The target was a flavin reductase from Micromonospora, possibly a single domain of it.

Target sequence: MPHPYSNQRRYRLAHEPTRPAWRCQACGTSWPCSAAKLRLLGRFRADRAGLVTHLTGLREQAAAQLADLGQPIPPATLDDRFVDWARRRE

Starting minibinder sequence: KKRKKLSKRKRRELEKFKKFIEKKLQKEGLLSPERSEKIEDFLYEYADEIDFEDIPYEAFTINDAKLLLDFIEEPDS

In silico complex, binder last:
């Protein structure tokens, strides 16, 4: 009995960020890319608070790693990129 | 059936991305009218969070489309 979850390990890696640059491994754009956002919204369906908490932790990691590259990003810009897109839902 | 009102540009971009997903699924024999409707509903639901213009279509694979189907057909629980 094949589980659909065997493919999910590969899905997780497909649109995951590189480190320390935080670019999407598949797209080459800044992470989260729109495909990663779709995956996250689907995975955290009905748990938006959990999604926001998860993204907040990633934002902190990205802030530190990008600063280490010599390319620090203003906190408001990182918040817009990582977290704010997921917050404001009615 | 209640969908958000979207700008003409956003609707055009959503439809372009939806047709791209559907083309991939159709090649694998995974598309149906019900799935097409559910894909559209999902995209409308998150249209404010997603910029469809930013998706590099060459990096959005059949595995991404299959994962989307899993989320869309997941039992609500």
């Amino acid at each position: 009995m094949p589980h659909p979850y065997s493919n999910q390990r590969r899905y997780r890696l497909a649109h995951e960020p590189t480190r320390p640059a935080w670019r999407c491994q598949a797209c080459g754009t800044s992470w989260p890319c729109s495909a990663a956002k779709l995956r996250l919204l689907g995975r955290f369906r009905a748990d938006r608070a959990g999604l926001v908490t998860h993204l907040t932790g990633l934002r902190e990691q990205a802030a530190a790693q990008l600063a280490d590259l010599g390319q620090p990003i203003p906190p408001a810009t990182l918040d817009d990129r990582f977290v704010d897109w997921a917050r404001r839902r009615e | 059936k209640k969908r958000k009102k979207l700008s003409k540009r956003k609707r055009r971009e959503l439809e372009k991305f939806k047709k791209f997903i559907e083309k991939k699924l159709q090649k694998e024999g995974l598309l149906s009218p019900e799935r097409s409707e559910k894909i559209e509903d999902f995209l409308y639901e998150y249209a404010d969070e997603i910029d469809f213009e930013d998706i590099p279509y060459e990096a959005f694979t059949i595995n991404d489309a299959k994962l989307l189907l899993d989320f869309i057909e997941e039992p609500d629980s």

All structures and effects described here come from a structure prediction model, and real binding may differ.

The first step, p.Ile50Met, was predicted to be deleterious. Ile50, in a binder loop, had rested against Lys37, Leu38 and Leu41 on a target helix, and with methionine there the model could no longer place the binder reliably. Methionine is just as hydrophobic but longer and more flexible, so the patch probably depended on the shape of isoleucine. The starting design remained the baseline.

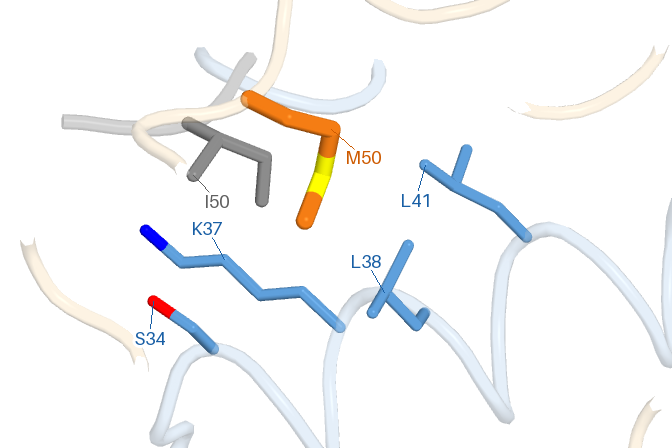
Binder p.Ile50Met beside target Ser34, Lys37, Leu38 and Leu41, with the old side chain in gray, the new one in orange and target residues in blue. In every panel, a dashed line is a polar contact in that particular model; the text counts only contacts that most of the models share.

Next came p.Glu45Leu with p.Asp54Asn, and predicted affinity decreased. Binder Glu45, in helix 2, had only grazed target Arg45, and the loop residue Asp54 had only grazed target Ser34, yet the variant had no dependable docking position. Such light contacts hardly explained the result. Both mutations removed a negative charge, which may have mattered against an arginine-rich target. Neither was kept.

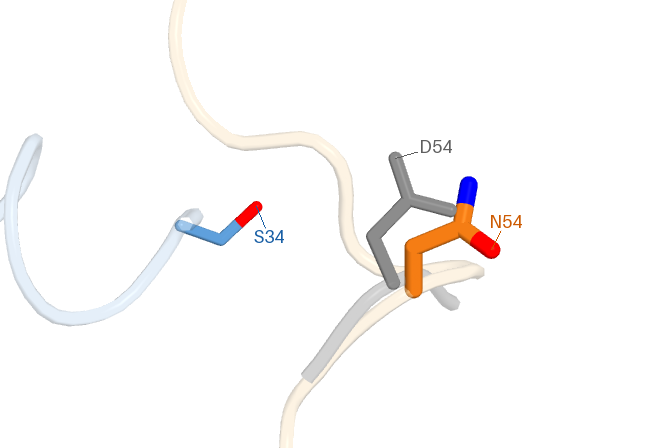
Binder p.Asp54Asn near target Ser34, with the variant overlaid on the earlier design's pose.

With p.Leu67Glu, the binder was more likely to bind, by the model. Leu67, in helix 3, had lain against target Arg39, and glutamate kept that contact. Its methylene groups can follow the stem of an arginine while its carboxylate offsets the positive charge. No salt bridge was evident at this stage, so general electrostatic attraction was the likelier explanation. This variant became the baseline.

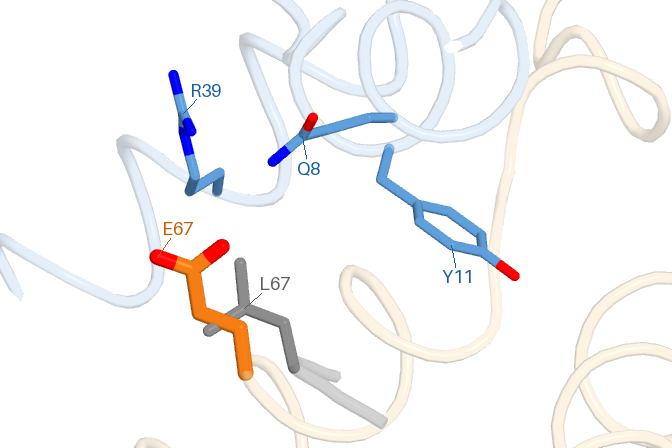
Binder p.Leu67Glu with target Gln8, Tyr11 and Arg39.

The pairing of p.Ile50Val and p.Phe60Glu gave a predicted loss. The shorter valine still touched target Lys37 and Leu38 and picked up Ser34, but it no longer reached Leu41. Binder loop position 60 exchanged its contact with target Ala35 for one with Arg12. The binder shifted as a whole, and its Ala59 lost a backbone hydrogen bond to target His15. Either mutation could have been responsible, and both were dropped.

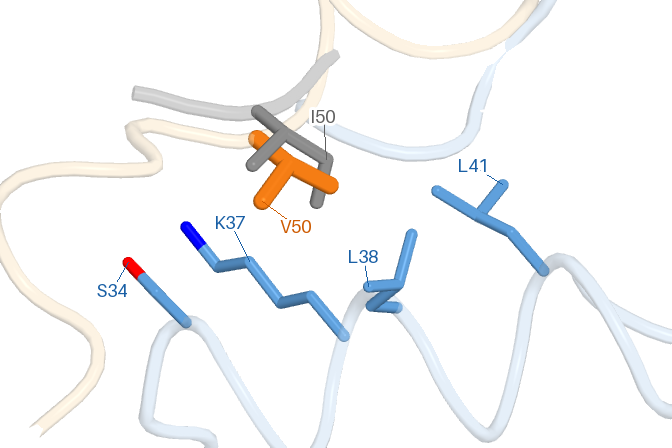
Binder p.Ile50Val among target Ser34, Lys37, Leu38 and Leu41.

Together, p.Tyr46Phe and p.Asp76Asn were predicted to be beneficial. Tyr46, in binder helix 2, had leaned on target Leu41. Phenylalanine did the same and also met target Arg45, against which the neighboring binder Glu45 now settled too. Removing the hydroxyl may have let the ring fit more snugly between leucine and arginine. Position 76, near the binder's C terminus, made no lasting contact in either form, although its contribution could not be separated out. Both mutations entered the baseline.

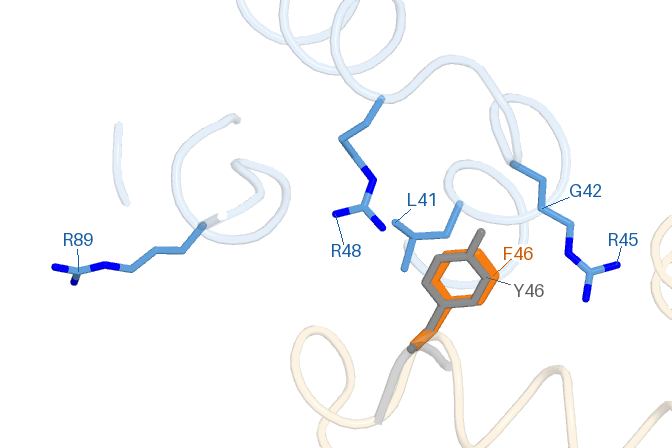
Binder p.Tyr46Phe with target Leu41, Gly42, Arg45, Arg48 and Arg89.

Predicted affinity fell sharply with p.Phe17Ile. Phe17 had reached from binder helix 1 to target Leu38, whereas isoleucine made no stable contact with the target. Binder Glu45 also came away from target Arg45, and a backbone hydrogen bond gained between binder Asp51 and target Ser34 did not compensate. Hydrophobicity alone was evidently insufficient here, and the reach of the ring was probably what counted. Phe17 stayed.

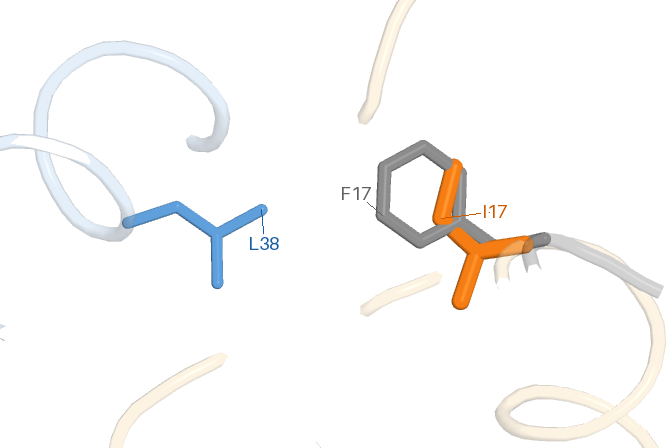
Binder p.Phe17Ile opposite target Leu38.

The step combining p.Phe46Trp and p.Glu49Arg, both in helix 2, left the binder less likely to bind, by the model. Tryptophan retained target Leu41 but traded Arg45 for Arg48. Glu49 had touched Leu41 and formed a salt bridge with Arg48. Its replacement hydrogen-bonded to the target backbone at Trp85 and Arg87, but brought a positive charge close to Arg48 and Arg89.

Binder Glu45 also lost its salt bridge to target Arg45, while hydrophobic contacts around Leu38 and Leu41 were reshuffled. Charge repulsion and the bulkier ring were both plausible causes, and the baseline was unchanged.

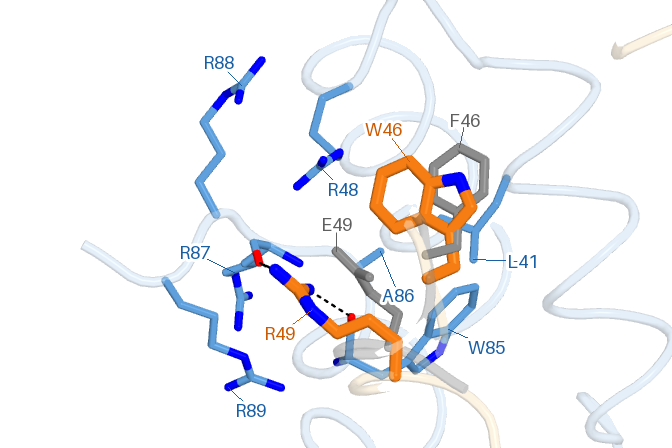
Binder p.Phe46Trp and p.Glu49Arg with target Leu41, Arg48 and the stretch from Trp85 to Arg89.

For p.Phe42Asn with p.Phe71Ser, the predicted loss was large. Phe42, in binder helix 2, had covered target Leu38, Gly42 and Arg45. Phe71, in helix 3, had lain over Arg39, Gly42 and Arg43, with a backbone hydrogen bond to Arg45. Glycine leaves a flat opening on a helix that suits aromatic rings, and small polar side chains presumably could not fill it. The model found no convincing binding mode, so both phenylalanines were retained, their separate importance unresolved.

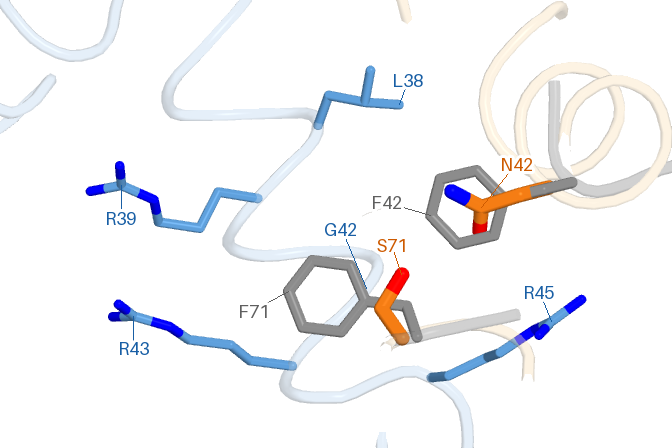
Binder p.Phe42Asn and p.Phe71Ser, overlaid on the earlier design's pose, with target Leu38, Arg39, Gly42, Arg43 and Arg45.

On its own, p.Phe71Tyr was predicted to be deleterious. Tyrosine stayed on target Gly42 and Arg43 but gave up both the contact with Arg39 and the backbone hydrogen bond to Arg45. Binder Phe60 gained a contact with target Ala35, which did not make up the difference. The site apparently could not take an added hydroxyl without displacing the ring, and the mutation was discarded.

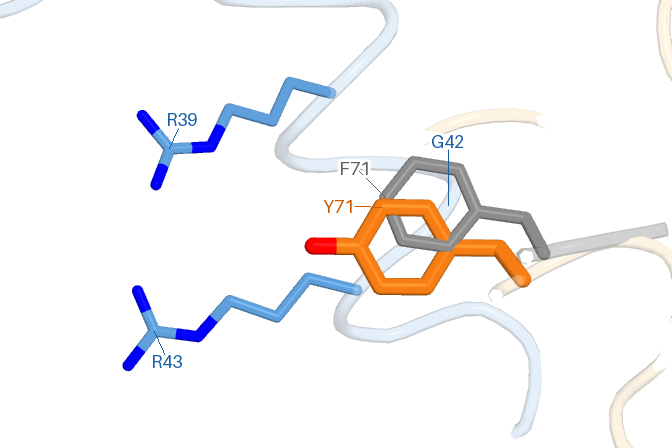
Binder p.Phe71Tyr over target Arg39, Gly42 and Arg43.

When p.Lys2Pro and p.Phe52Tyr were introduced, predicted affinity increased. Phe52, in a binder loop, had made no consistent target contact, but tyrosine rested on Leu38. Binder Phe46 also reached that leucine, while binder Leu43 withdrew from it. The hydroxyl may have favored a ring orientation facing the target. Position 2 stayed off the interface, making Tyr52 the more obvious explanation, though it was never tested alone. Both mutations were carried into the new baseline.

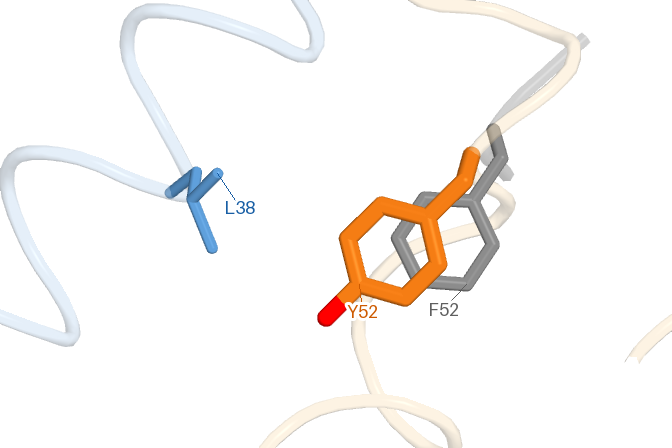
Binder p.Phe52Tyr beside target Leu38.

The charge reversal p.Arg11Glu was predicted to be neutral. Neither side chain at this position in binder helix 1 engaged the target. Extra negative charge therefore seemed to offer little by itself when placed away from the target's arginines. The baseline kept Arg11.

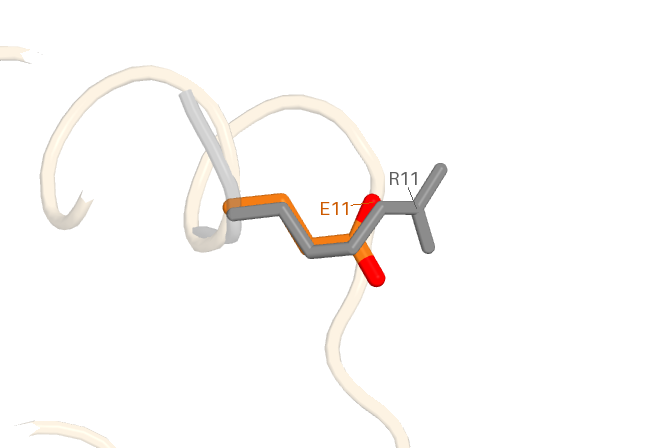
Binder p.Arg11Glu, with no target residue near enough to be drawn.

Combining p.Ile50Val with p.Glu67Ile made the binder far less likely to bind, by the model. In the baseline, Glu67 by now formed a salt bridge with target Arg39 as well as lying against it, and Ile50 still spanned Lys37, Leu38 and Leu41. The variant could not be docked with any certainty. Removing the ion pair while shortening a hydrophobic anchor may have weakened separate parts of the interface at once. Neither mutation was adopted.

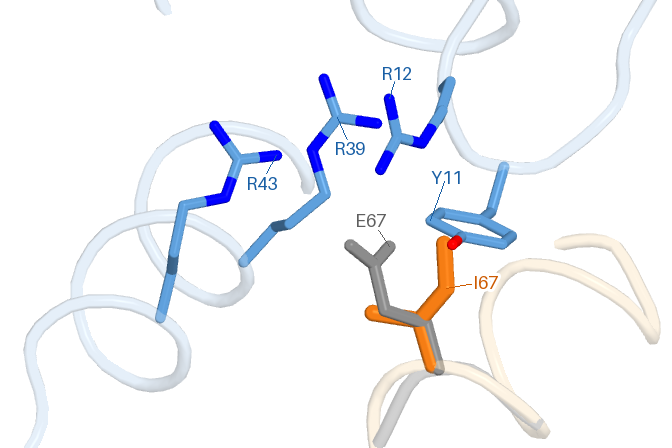
Binder p.Glu67Ile, overlaid on the earlier design's pose, with target Tyr11, Arg12, Arg39 and Arg43.

The loop mutations p.Pro56Asp and p.Glu74His left predicted affinity about the same. Pro56 had sat against target Cys27, which aspartate only brushed, and position 74 had no persistent contact before or after. Binder Phe60 and Leu68 gained contacts with target Ala35 and Leu38, respectively, while binder Phe71 lost its backbone hydrogen bond to Arg45. These changes may have canceled out, or the Cys27 contact may have mattered little. The baseline stood.

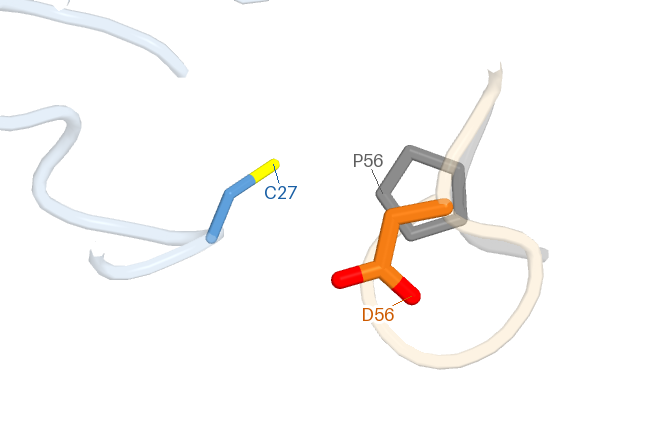
Binder p.Pro56Asp next to target Cys27.

The step with p.Phe46Val and p.Glu67Tyr was predicted to be strongly deleterious. Phe46 had bridged target Leu38, Leu41 and Arg45, a span probably too wide for valine, and tyrosine could not reproduce the salt bridge from Glu67 to target Arg39. No reliable bound arrangement emerged, and the pair was rejected. The result was consistent with a preference for phenylalanine at 46 and an acid at 67, without showing which mattered more.

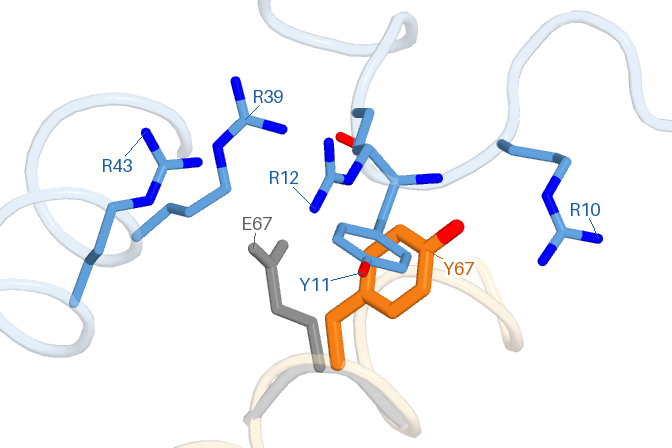
Binder p.Glu67Tyr, overlaid on the earlier design's pose, with target Arg10, Tyr11, Arg12, Arg39 and Arg43.

With p.Thr61Lys there was neither a predicted gain nor a predicted loss. Thr61, in a binder loop, had only skimmed target Arg9, and lysine made no sustained contact. A flexible side chain at the rim can turn toward solvent, which may be why the added positive charge was tolerated. Thr61 was retained.

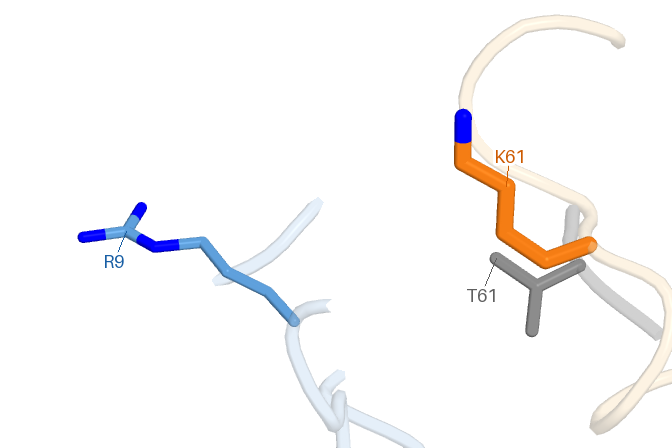
Binder p.Thr61Lys near target Arg9.

After p.Asn63Arg, the binder was about as likely to bind as the baseline, by the model. Asn63, in helix 3, had not engaged the target, while the longer arginine hydrogen-bonded to the backbone of target Arg12. The cost of fixing a flexible, positive side chain beside other arginines may have offset that bond. The mutation was not carried forward.

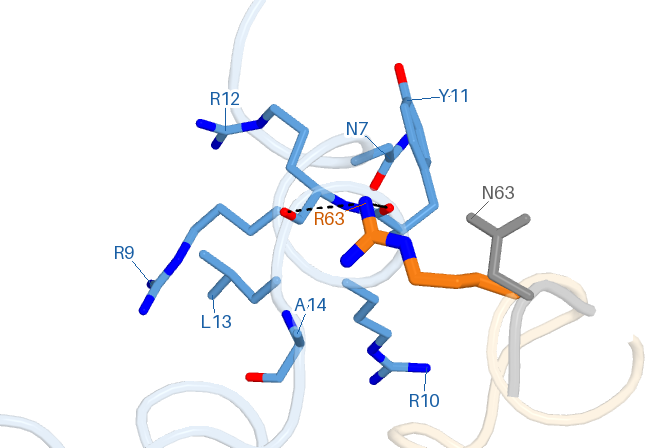
Binder p.Asn63Arg with target Asn7 and the segment from Arg9 to Ala14.

The mutations p.Glu45Ser and p.Phe60His produced a large predicted loss. Binder Glu45 had lain against target Arg45 and formed a salt bridge with it. Serine did neither, and binder Phe42 lost its contact with that arginine too. Phe60 had only lightly touched target His15 and Ala35, and histidine still grazed Ala35. The disruption around target Arg45 was the more evident cause, although a role for position 60 could not be excluded. Both were dropped.

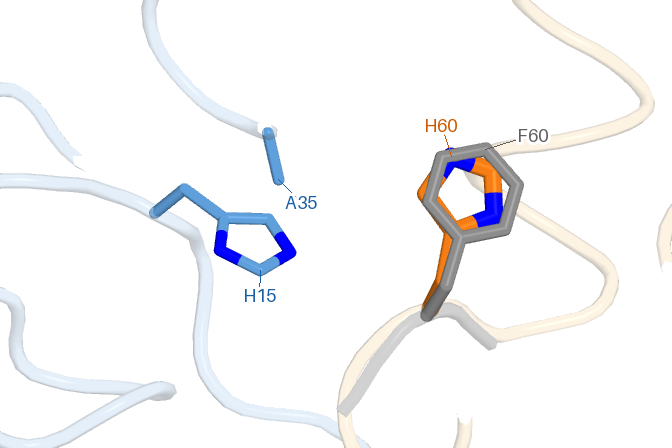
Binder p.Phe60His with target His15 and Ala35.

The best design overall was thus the baseline carrying p.Lys2Pro, p.Tyr46Phe, p.Phe52Tyr, p.Leu67Glu and p.Asp76Asn. By the model, it was far more likely to bind than the starting design, and its interface was predicted with confidence.

Final sequence: KPRKKLSKRKRRELEKFKKFIEKKLQKEGLLSPERSEKIEDFLYEFADEIDYEDIPYEAFTINDAKELLDFIEEPNS

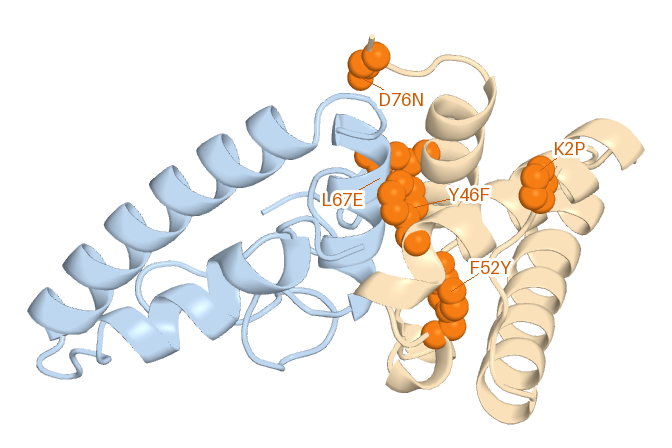
The final complex, with the target in pale blue, the binder in pale orange and side chains that differ from the start as orange spheres.

Taken together, the predictions favored a binder that covered the target's helical patch at Leu38, Leu41 and Gly42 with closely fitted hydrophobic side chains. In the binder, that meant phenylalanine at 17, 42, 46 and 71, isoleucine at 50 and probably tyrosine at 52. Around this core they favored acids facing the target's arginines, with Glu45 on Arg45, Glu49 on Arg48 and Glu67 on Arg39. Hydrogen bonds from binder Ala59 and Asp64 to target His15 lined the edge, but those positions were never varied. The evidence from single mutations was clearest at 17, 50, 67 and 71, while the other preferences rested on paired changes.

The predictions disfavored shrinking the aromatic anchors, enlarging the rings at 46 or 71, reshaping Ile50, and removing or reversing the paired acids. Binder positions 11, 56, 61, 63 and 74 tolerated the changes tried, but an extra charge or hydrogen bond at these outlying sites brought no predicted gain.